# Shaping a nanobody against a Bacteroidota RNA methyltransferase

This site on a Bacteroidota RNA methyltransferase mixes greasy methionines and aromatic rings with a glycine-containing loop and positively charged lysines and arginines. The chemical problem is to cover the nonpolar surface without stranding polar groups away from water. Every structure and outcome here is a model prediction, not an experimental finding.

Target sequence: MAYDEFLADRARRYLNQKSVCFTEKKMIGGLCFMVNDKMCFGMHIDKNTDSSLLMARIGIDKYEEALTKPHCSEMNFTGRSMKGYVFVSAEGIDTDKELEFWLQLCLDYNPLAKKSKKRIPKKK

Starting nanobody: QVQLQESGGGLVQPGGSLRLSCAASGDTFEIIIVGWYRQSPGKQRELVATIDYRGRTEHVYSVKGRFTISRENAKNAWYLQMNSLKPEDTGVYYCHAVLLFGAESWGQGTQVTVSS

Predicted structure:
């Protein structure tokens, strides 16, 4: 309903093959894969197309290059572009090699990603 | 999921200040954008300001220089500092969250009344 379990199984297989420790977090709109307590990538079924979207957290360095690739689009909410995140449509992840390309970009970025923590100035 | 609760509204004279708070509970990890909206009697709810997960803020023209949205991640809380209040700012102020994958959550609202 919110995400495709076959796509999730494909992602699980890749992470297991890479010996990556991860957890999954089901959300109202989809499924999120957590690595090192950070969101690594996610997936959901787009209501407009009735097909899967991969949400890939690839960071700023690869962002503009990724947007030039077919089936890859920016993630935009309320008119704000979420730089460092892209959506990849079902056509762009049809084969396992295609999916693994995007997942590996996410895994490469994950150690660099920051957790959502308050930036604390020196305690008074 | 994610529950939002506003506080800090009240009655204030023109030129006065108020600070609104929005506290989030539940799966707050999912929140990527928070906004403040307001609704005057007989009008539609309108955007006032937003802040994203990176701390980037935007304010609508009518409140620029007077209102400031901010966040405190350790408390899962967001604020709207409202200075130089005008009668036109009167309305119910709502906290709004955009979650991962685009779902939305709304608070129940807090009344702000600017009157002599």
């Amino acid at each position: 309903m919110a995400y495709d379990e076959f796509l999730a199984d494909r992602a699980r297989r890749y992470l297991n093959q890479k010996s990556v420790c991860f957890t999954e977090k089901k959300m109202i709109g989809g499924l999120c894969f957590m690595v090192n307590d950070k969101m690594c990538f996610g997936m959901h079924i787009d209501k407009n197309t009735d097909s899967s979207l991969l949400m890939a957290r690839i960071g700023i360095d690869k962002y503009e290059e990724a947007l030039t690739k077919p089936h890859c689009s920016e993630m935009n909410f309320t008119g704000r572009s979420m730089k460092g995140y892209v959506f990849v449509s079902a056509e762009g992840i049809d084969t396992d090699k295609e999916l693994e390309f995007w997942l590996q970009l996410c895994l490469d970025y994950n150690p660099l990603a920051k957790k959502s923590k308050k930036r604390i100035p020196k305690k008074k | 999921q994610v529950q939002l609760q506003e506080s800090g509204g009240g009655l204030v004279q023109p030129g006065g200040s108020l600070r609104l708070s929005c506290a989030a509970s539940g799966d707050t990890f999912e929140i990527i954008i928070v906004g403040w909206y307001r609704q005057s009697p007989g009008k539609q709810r309108e955007l006032v300001a937003t802040i994203d997960y990176r701390g980037r803020t935007e304010h609508v023209y009518s409140v620029k220089g007077r209102f400031t949205i901010s966040r405190e991640n350790a408390k899962n809380a967001w604020y709207l500092q409202m200075n130089s209040l005008k009668p036109e700012d009167t309305g119910v102020y709502y906290c709004h969250a955009v979650l991962l994958f685009g779902a939305e959550s709304w608070g129940q609202g807090t009344q702000v009344t600017v009157s002599s």

Numbering runs sequentially along each chain, with no antibody scheme. Substitutions are always in the binder, and each variant is built on the best design so far. The starting design has no reliable pose on the target, so its contacts are unknown.

## R56T

Is there any predicted binding benefit from shortening CDR2's charged R56 to a neutral threonine?

Result: No predicted benefit, and no harm. The pose stays uncertain, and arginine is kept.

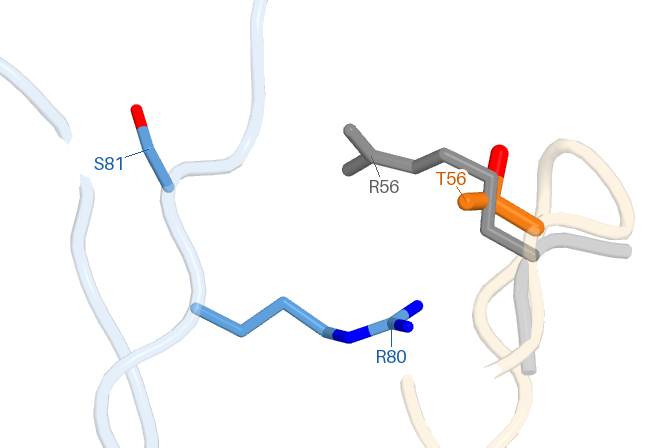
R56T near target R80 and S81, with the old side chain gray, the new one orange and target residues blue. These views use one predicted model apiece and draw its polar contacts as dashes; the text goes by what most predictions agree on, which may be fewer bonds.

## Y53R and F101L

These substitutions replace two aromatic rings, putting arginine in CDR2 and leucine in CDR3. Would one anticipate a drop in predicted binding?

Result: Yes, predicted binding is weaker. With no dependable pose, neither substitution can be singled out.

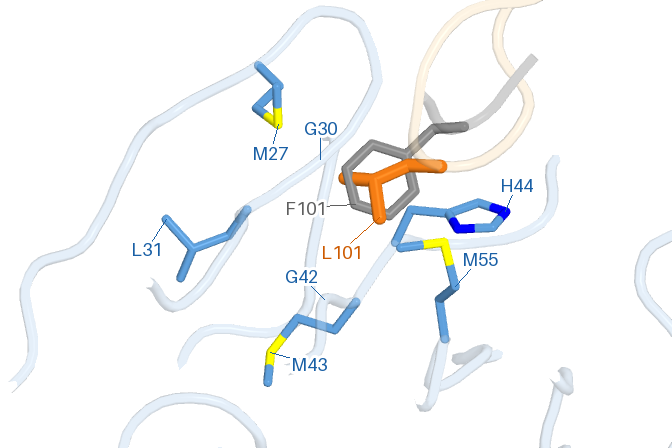
F101L near target M27, L31, M43 and H44.

## F29Y

F29Y adds a hydroxyl to a CDR1 ring. Is it predicted to be affinity-enhancing, affinity-reducing or neutral?

Result: Predicted to be neutral. The binder's placement remains unresolved, and F29 stays.

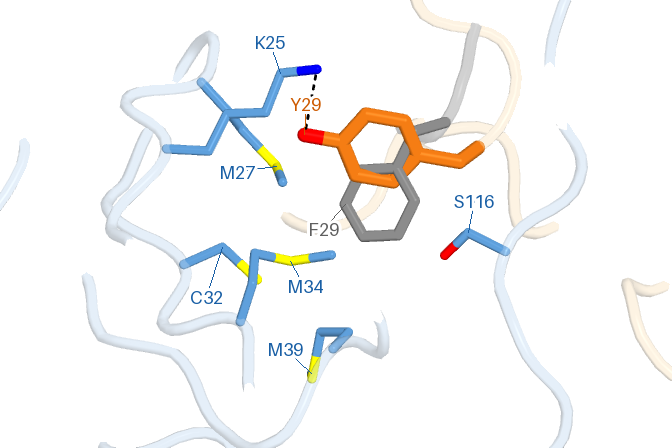
F29Y near target M27, C32, M34 and M39.

## L100G

Is the binder expected to hold more tightly when CDR3 loses its L100 side chain?

Result: No, predicted binding is weaker. Losing nonpolar surface or loosening the loop could be responsible, but no reliable pose shows which.

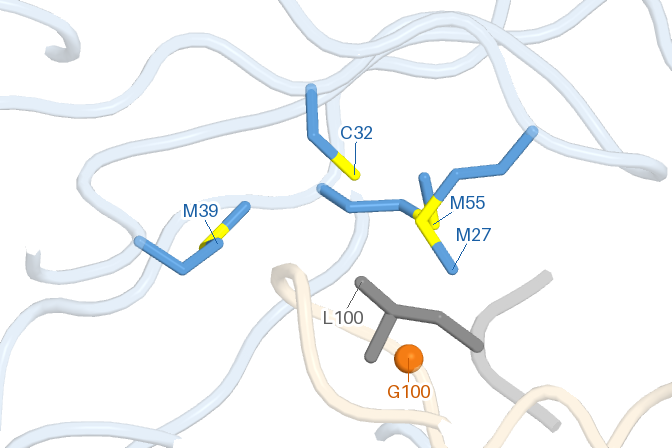
L100G near target M27, C32, M39 and M55.

## D52N and V98F

Is there any benefit from neutralizing D52 in CDR2 while enlarging V98 at the base of CDR3?

Result: None; the pair is a predicted liability. There are no trustworthy contacts to explain it.

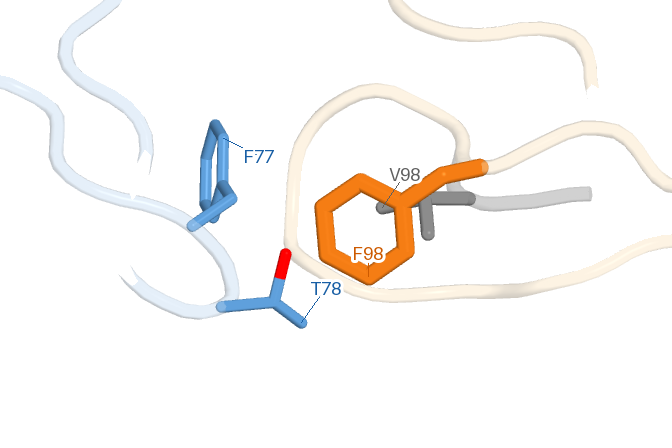
V98F near target F77 and T78.

## Y53E, L100E and G102N

This variant puts acids in CDR2 and CDR3 and an amide in place of a CDR3 glycine. Is it expected to bind less well?

Result: Yes, it is expected to. The pose is still undefined, and simply adding negative charge seems insufficient despite the target's basic residues.

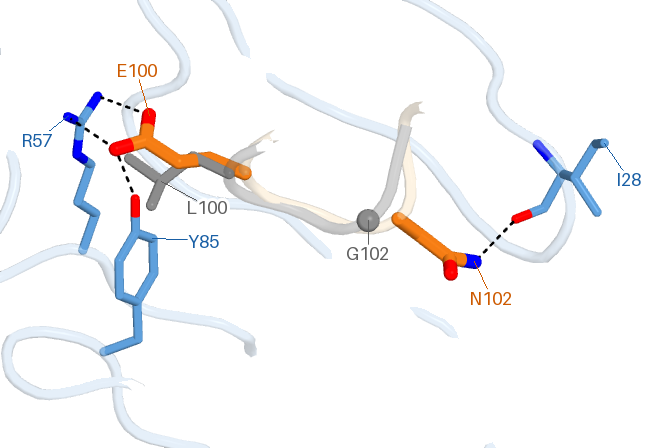
L100E and G102N near target I28, R57 and Y85, with the old binder laid onto the new pose.

## F29Y, D52E and F101W

Each CDR gets a larger side chain of similar character. How would you classify the effect on predicted affinity?

Result: Affinity-reducing as modelled, again without a settled pose. F29Y alone is neutral, which casts suspicion on the other two.

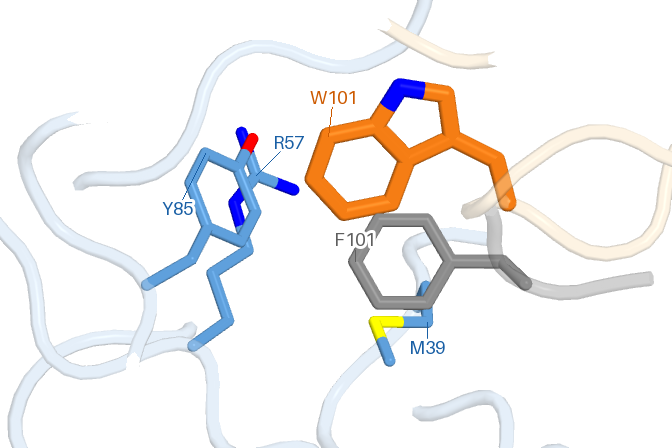
F101W near target M39, R57 and Y85, with the old binder laid onto the new pose.

## G102A

Does adding a methyl group to CDR3's G102 tighten computed binding?

Result: No, computed binding is weaker. The pose is unresolved, but the loop may need glycine's small size or backbone freedom.

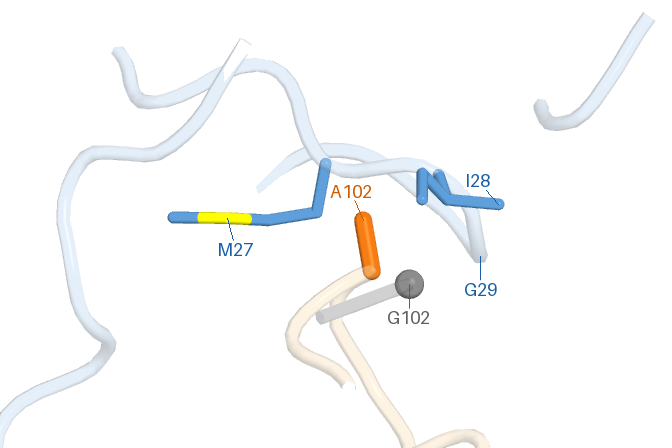
G102A near target M27, I28 and G29, with the old binder laid onto the new pose.

## T28Y

Is there any benefit from replacing CDR1's small T28 with tyrosine?

Result: Yes, a predicted benefit, and this becomes the best design so far. A credible pose appears, with Y28 lying against target M27 and forming a backbone-to-backbone hydrogen bond with target I28. The broad ring plausibly settles on the methionine and helps align the two backbones.

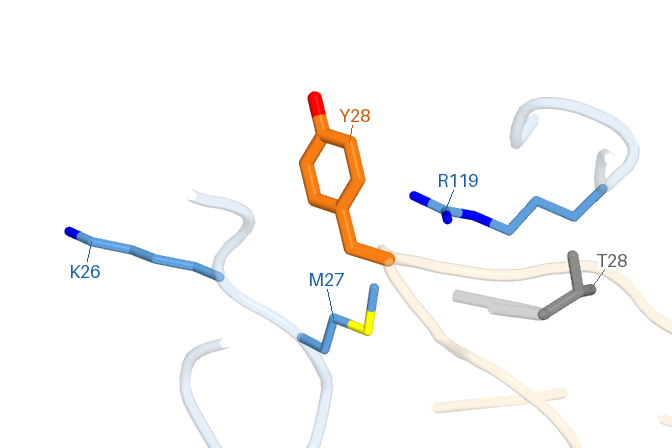
T28Y near target K26 and M27, with the old binder laid onto the new pose.

## Y53L and R54V

In CDR2, Y53 rests on target M82 and Y85, while R54 grazes target I60 and K83. Would one anticipate a drop in predicted binding with aliphatic residues at both positions?

Result: No, better binding is predicted, and both are carried forward. L53 keeps the M82 contact, V54 has no lasting partner, and binder F101 gains target M27. Removing a positive charge from a basic neighborhood may help, though the two substitutions share the credit.

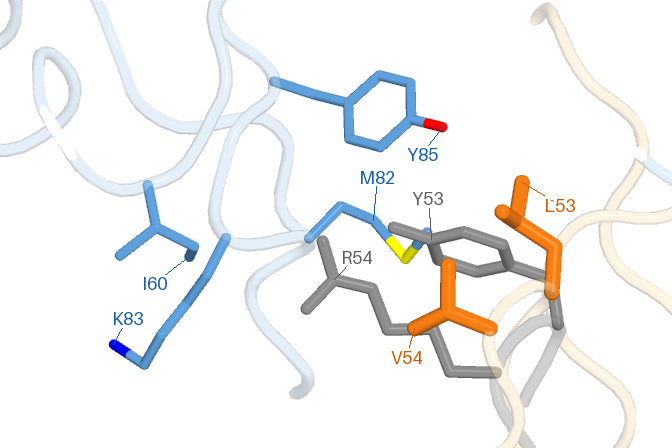
Y53L and R54V near target I60, M82, K83 and Y85.

## L53Y

L53 sits against target M82. Is restoring tyrosine, with V54 in place, predicted to be affinity-enhancing, affinity-reducing or neutral?

Result: Predicted to be affinity-reducing, and the pose becomes unreliable. Leucine stays; in this version of CDR2, the smaller side chain may be easier to seat.

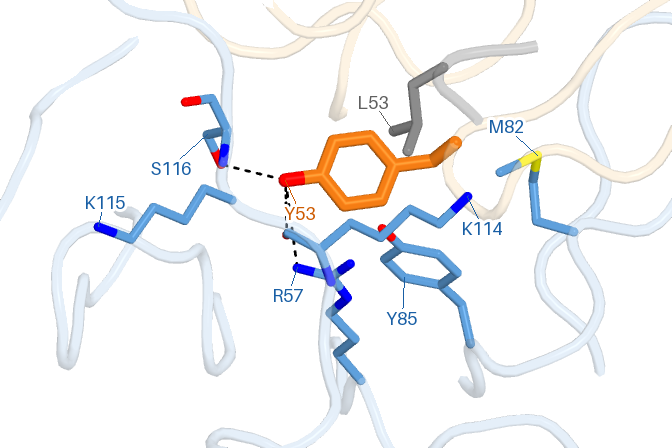
L53Y near target R57, M82, Y85 and S116.

## I32L and R56W

CDR1's I32 contacts target F77. R56 hydrogen-bonds through its backbone to target R80, close to that residue's like charge. Do leucine and tryptophan tighten modelled binding?

Result: No, modelled binding is weaker. L32 adds target M82, W56 keeps the backbone bond without the repulsion, and binder L100 gains target M27 and M39. However, the binder loses Y28's backbone bond, L53's contact with target M82 and F101's with target C32. Local gains seem to be paid for elsewhere.

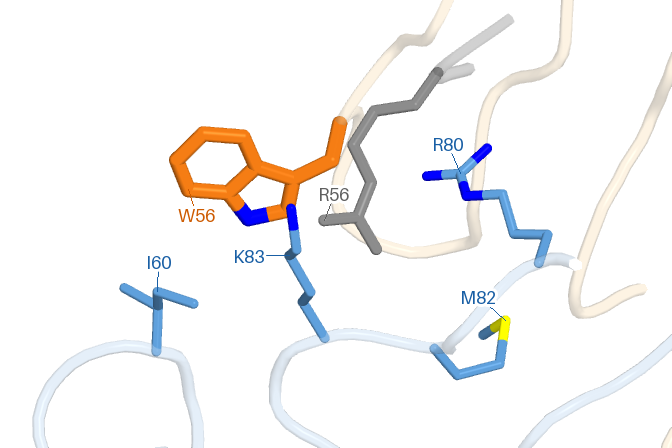
R56W near target I60, R80, M82 and K83.

## F101Y

CDR3's F101 nestles among target M27, G29, G30, L31, C32, G42, M43, H44 and M55. Is there any benefit from giving it a hydroxyl?

Result: None; it is a large predicted liability, and the model can no longer place the binder with confidence. In such a snug site, the extra bulk and the cost of stripping water from a hydroxyl probably outweigh any gain.

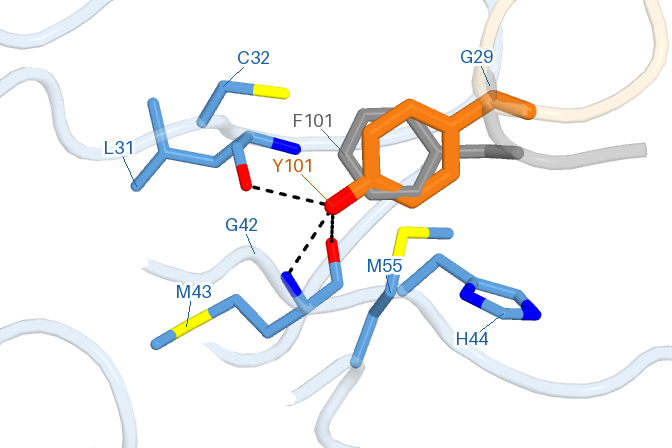
F101Y near target G29, L31, G42, M43 and H44.

## V54E

V54 has no consistent contact with the target. Is a variant with glutamate here expected to bind less well?

Result: No, it is expected to bind better, and E54 is carried forward. It forms a salt bridge with target R57, lies against and hydrogen-bonds to target Y85, and uses its backbone to bond with target K114. An acid with well-placed partners likely explains the gain.

Other binder contacts shift. E30 bonds to the backbone of target I28, R56 meets target K83 and L100 meets target M27. Y28 loses its backbone bond, I33 leaves target R80 and L53 largely lets go of target M82.

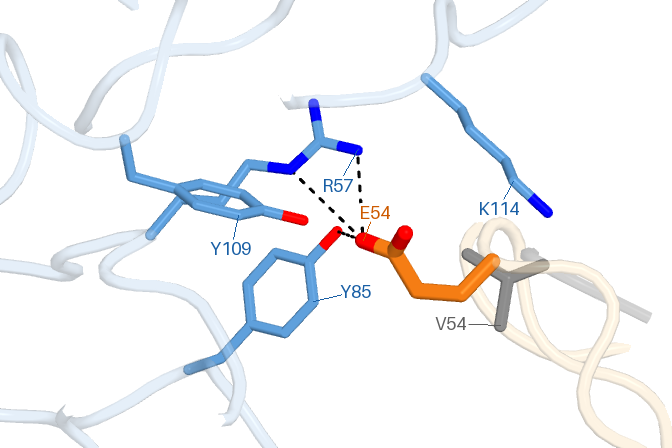
V54E near target R57, Y85, Y109 and K114.

## D27N and G102N

CDR1's D27 only brushes target I28, as G102 does target F77. How would you classify placing asparagine at both?

Result: Predicted to be affinity-reducing. N27 finds no steady partner, and N102 merely skims target H44 and F77. Binder E30 trades its bond to target I28 for one to target S116, and binder L99 also loses I28. Weakened contact with that target loop may be the cost.

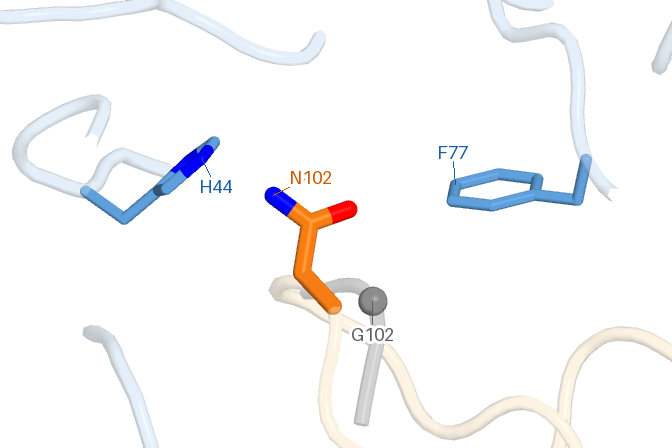
G102N near target H44 and F77.

## L99F, F101Y and G102D

In CDR3, L99 leans on target I28, F101 fills its glycine-lined pocket, and G102 lightly touches target F77. Does enlarging all three tighten predicted binding?

Result: No, predicted binding is weaker. F99 gives up I28, and both it and D102 only graze F77. Y101 hydrogen-bonds to the backbone of target L31 and M43 but loses target G42. Binder E30 shifts from target I28 to M39 and S116, while I32 and R56 lose target M82 and K83. The new hydrogen bonds apparently cannot repay the lost packing.

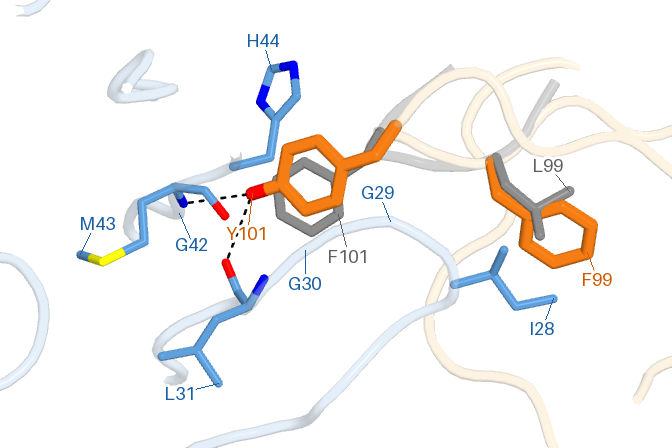
F101Y and L99F near target I28, G29, L31, M43 and H44.

## I32V, L53Y and T57Y

I32 presses on target F77 and M82. L53 has only glancing contacts with target M39, R57, M82 and Y85, as does CDR2's T57 with target R80. Is there any benefit from valine at the first position and tyrosine at the other two?

Result: Yes, a predicted benefit, and all three are kept. V32 preserves both contacts, Y53 lies against target M39 and S116 and hydrogen-bonds to the serine, and Y57 has no stable partner. Binder Y28 regains target M27 and its backbone bond, and E30 moves from target I28 to M39. Binder E58 and L100 lose packing against target R80 and M27, respectively.

Tyrosine at 53 fares poorly beside V54, so its value may depend on neighbors such as E54. No single substitution can be credited here.

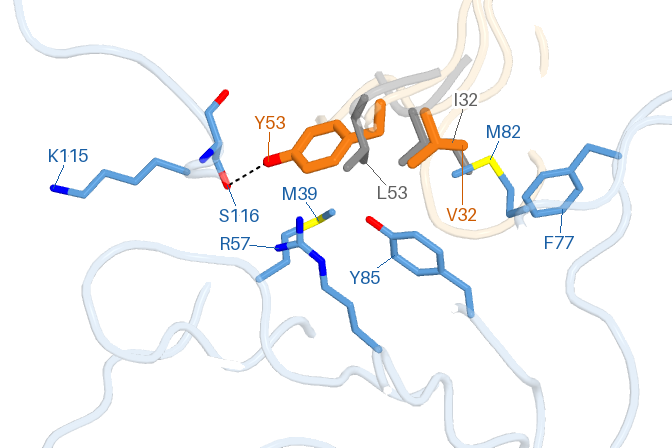
L53Y and I32V near target M39, F77, M82 and S116.

## E30R, V32Q and F101R

CDR1's E30 lies against target M27 and M39, V32 against F77 and M82, and F101 in the pocket around target G29, L31 and H44. Would one anticipate a drop in predicted binding with arginine, glutamine and arginine, respectively?

Result: Yes, predicted binding is far weaker, with no reliable pose. Polar groups at nonpolar contacts and added positive charge facing a basic site are both plausible causes.

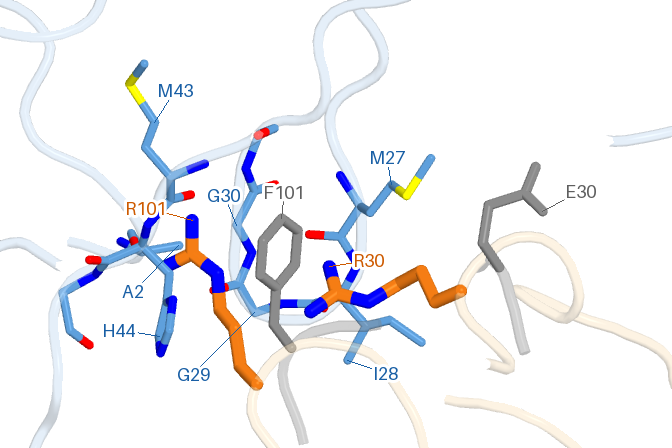
F101R and E30R near target M27, G29, L31 and H44, with the variant laid onto the earlier design's pose.

## What this target wants from a binder

The best design overall carries T28Y, I32V, R54E and T57Y, with position 53 back at tyrosine. It has a confidently modelled interface and is predicted to bind far better than the start.

Final nanobody: QVQLQESGGGLVQPGGSLRLSCAASGDYFEIVIVGWYRQSPGKQRELVATIDYEGRYEHVYSVKGRFTISRENAKNAWYLQMNSLKPEDTGVYYCHAVLLFGAESWGQGTQVTVSS

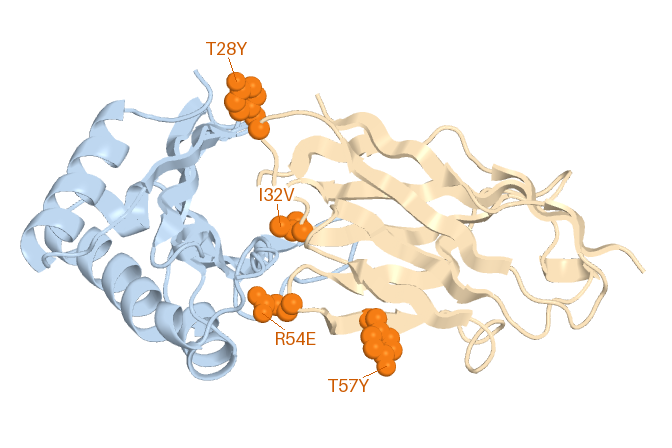
The final complex, with the target pale blue, the binder pale orange and side chains that differ from the start as orange spheres.

In CDR3, the predictions favor phenylalanine at 101, against the target's G29–L31 and G42–H44 stretches. Aliphatic residues precede it: V98 on target F77, L99 on I28, and L100 on C32, M39 and M55. In CDR1, the predictions favor tyrosine at 28 against target M27, and branched nonpolar residues at 32 and 33 over target F77 and M82.

In CDR2, they favor acids with specific partners. E54 pairs with target R57 and Y85, and the final model shows E58 salt-bridged to target R80, which binder T50 also hydrogen-bonds. Tyrosine at 53 suits target M39 and S116 in this setting.

The predictions argue against shrinking L100 to glycine or replacing F101 or G102. They also discourage adding polar or charged groups where the target offers nonpolar packing.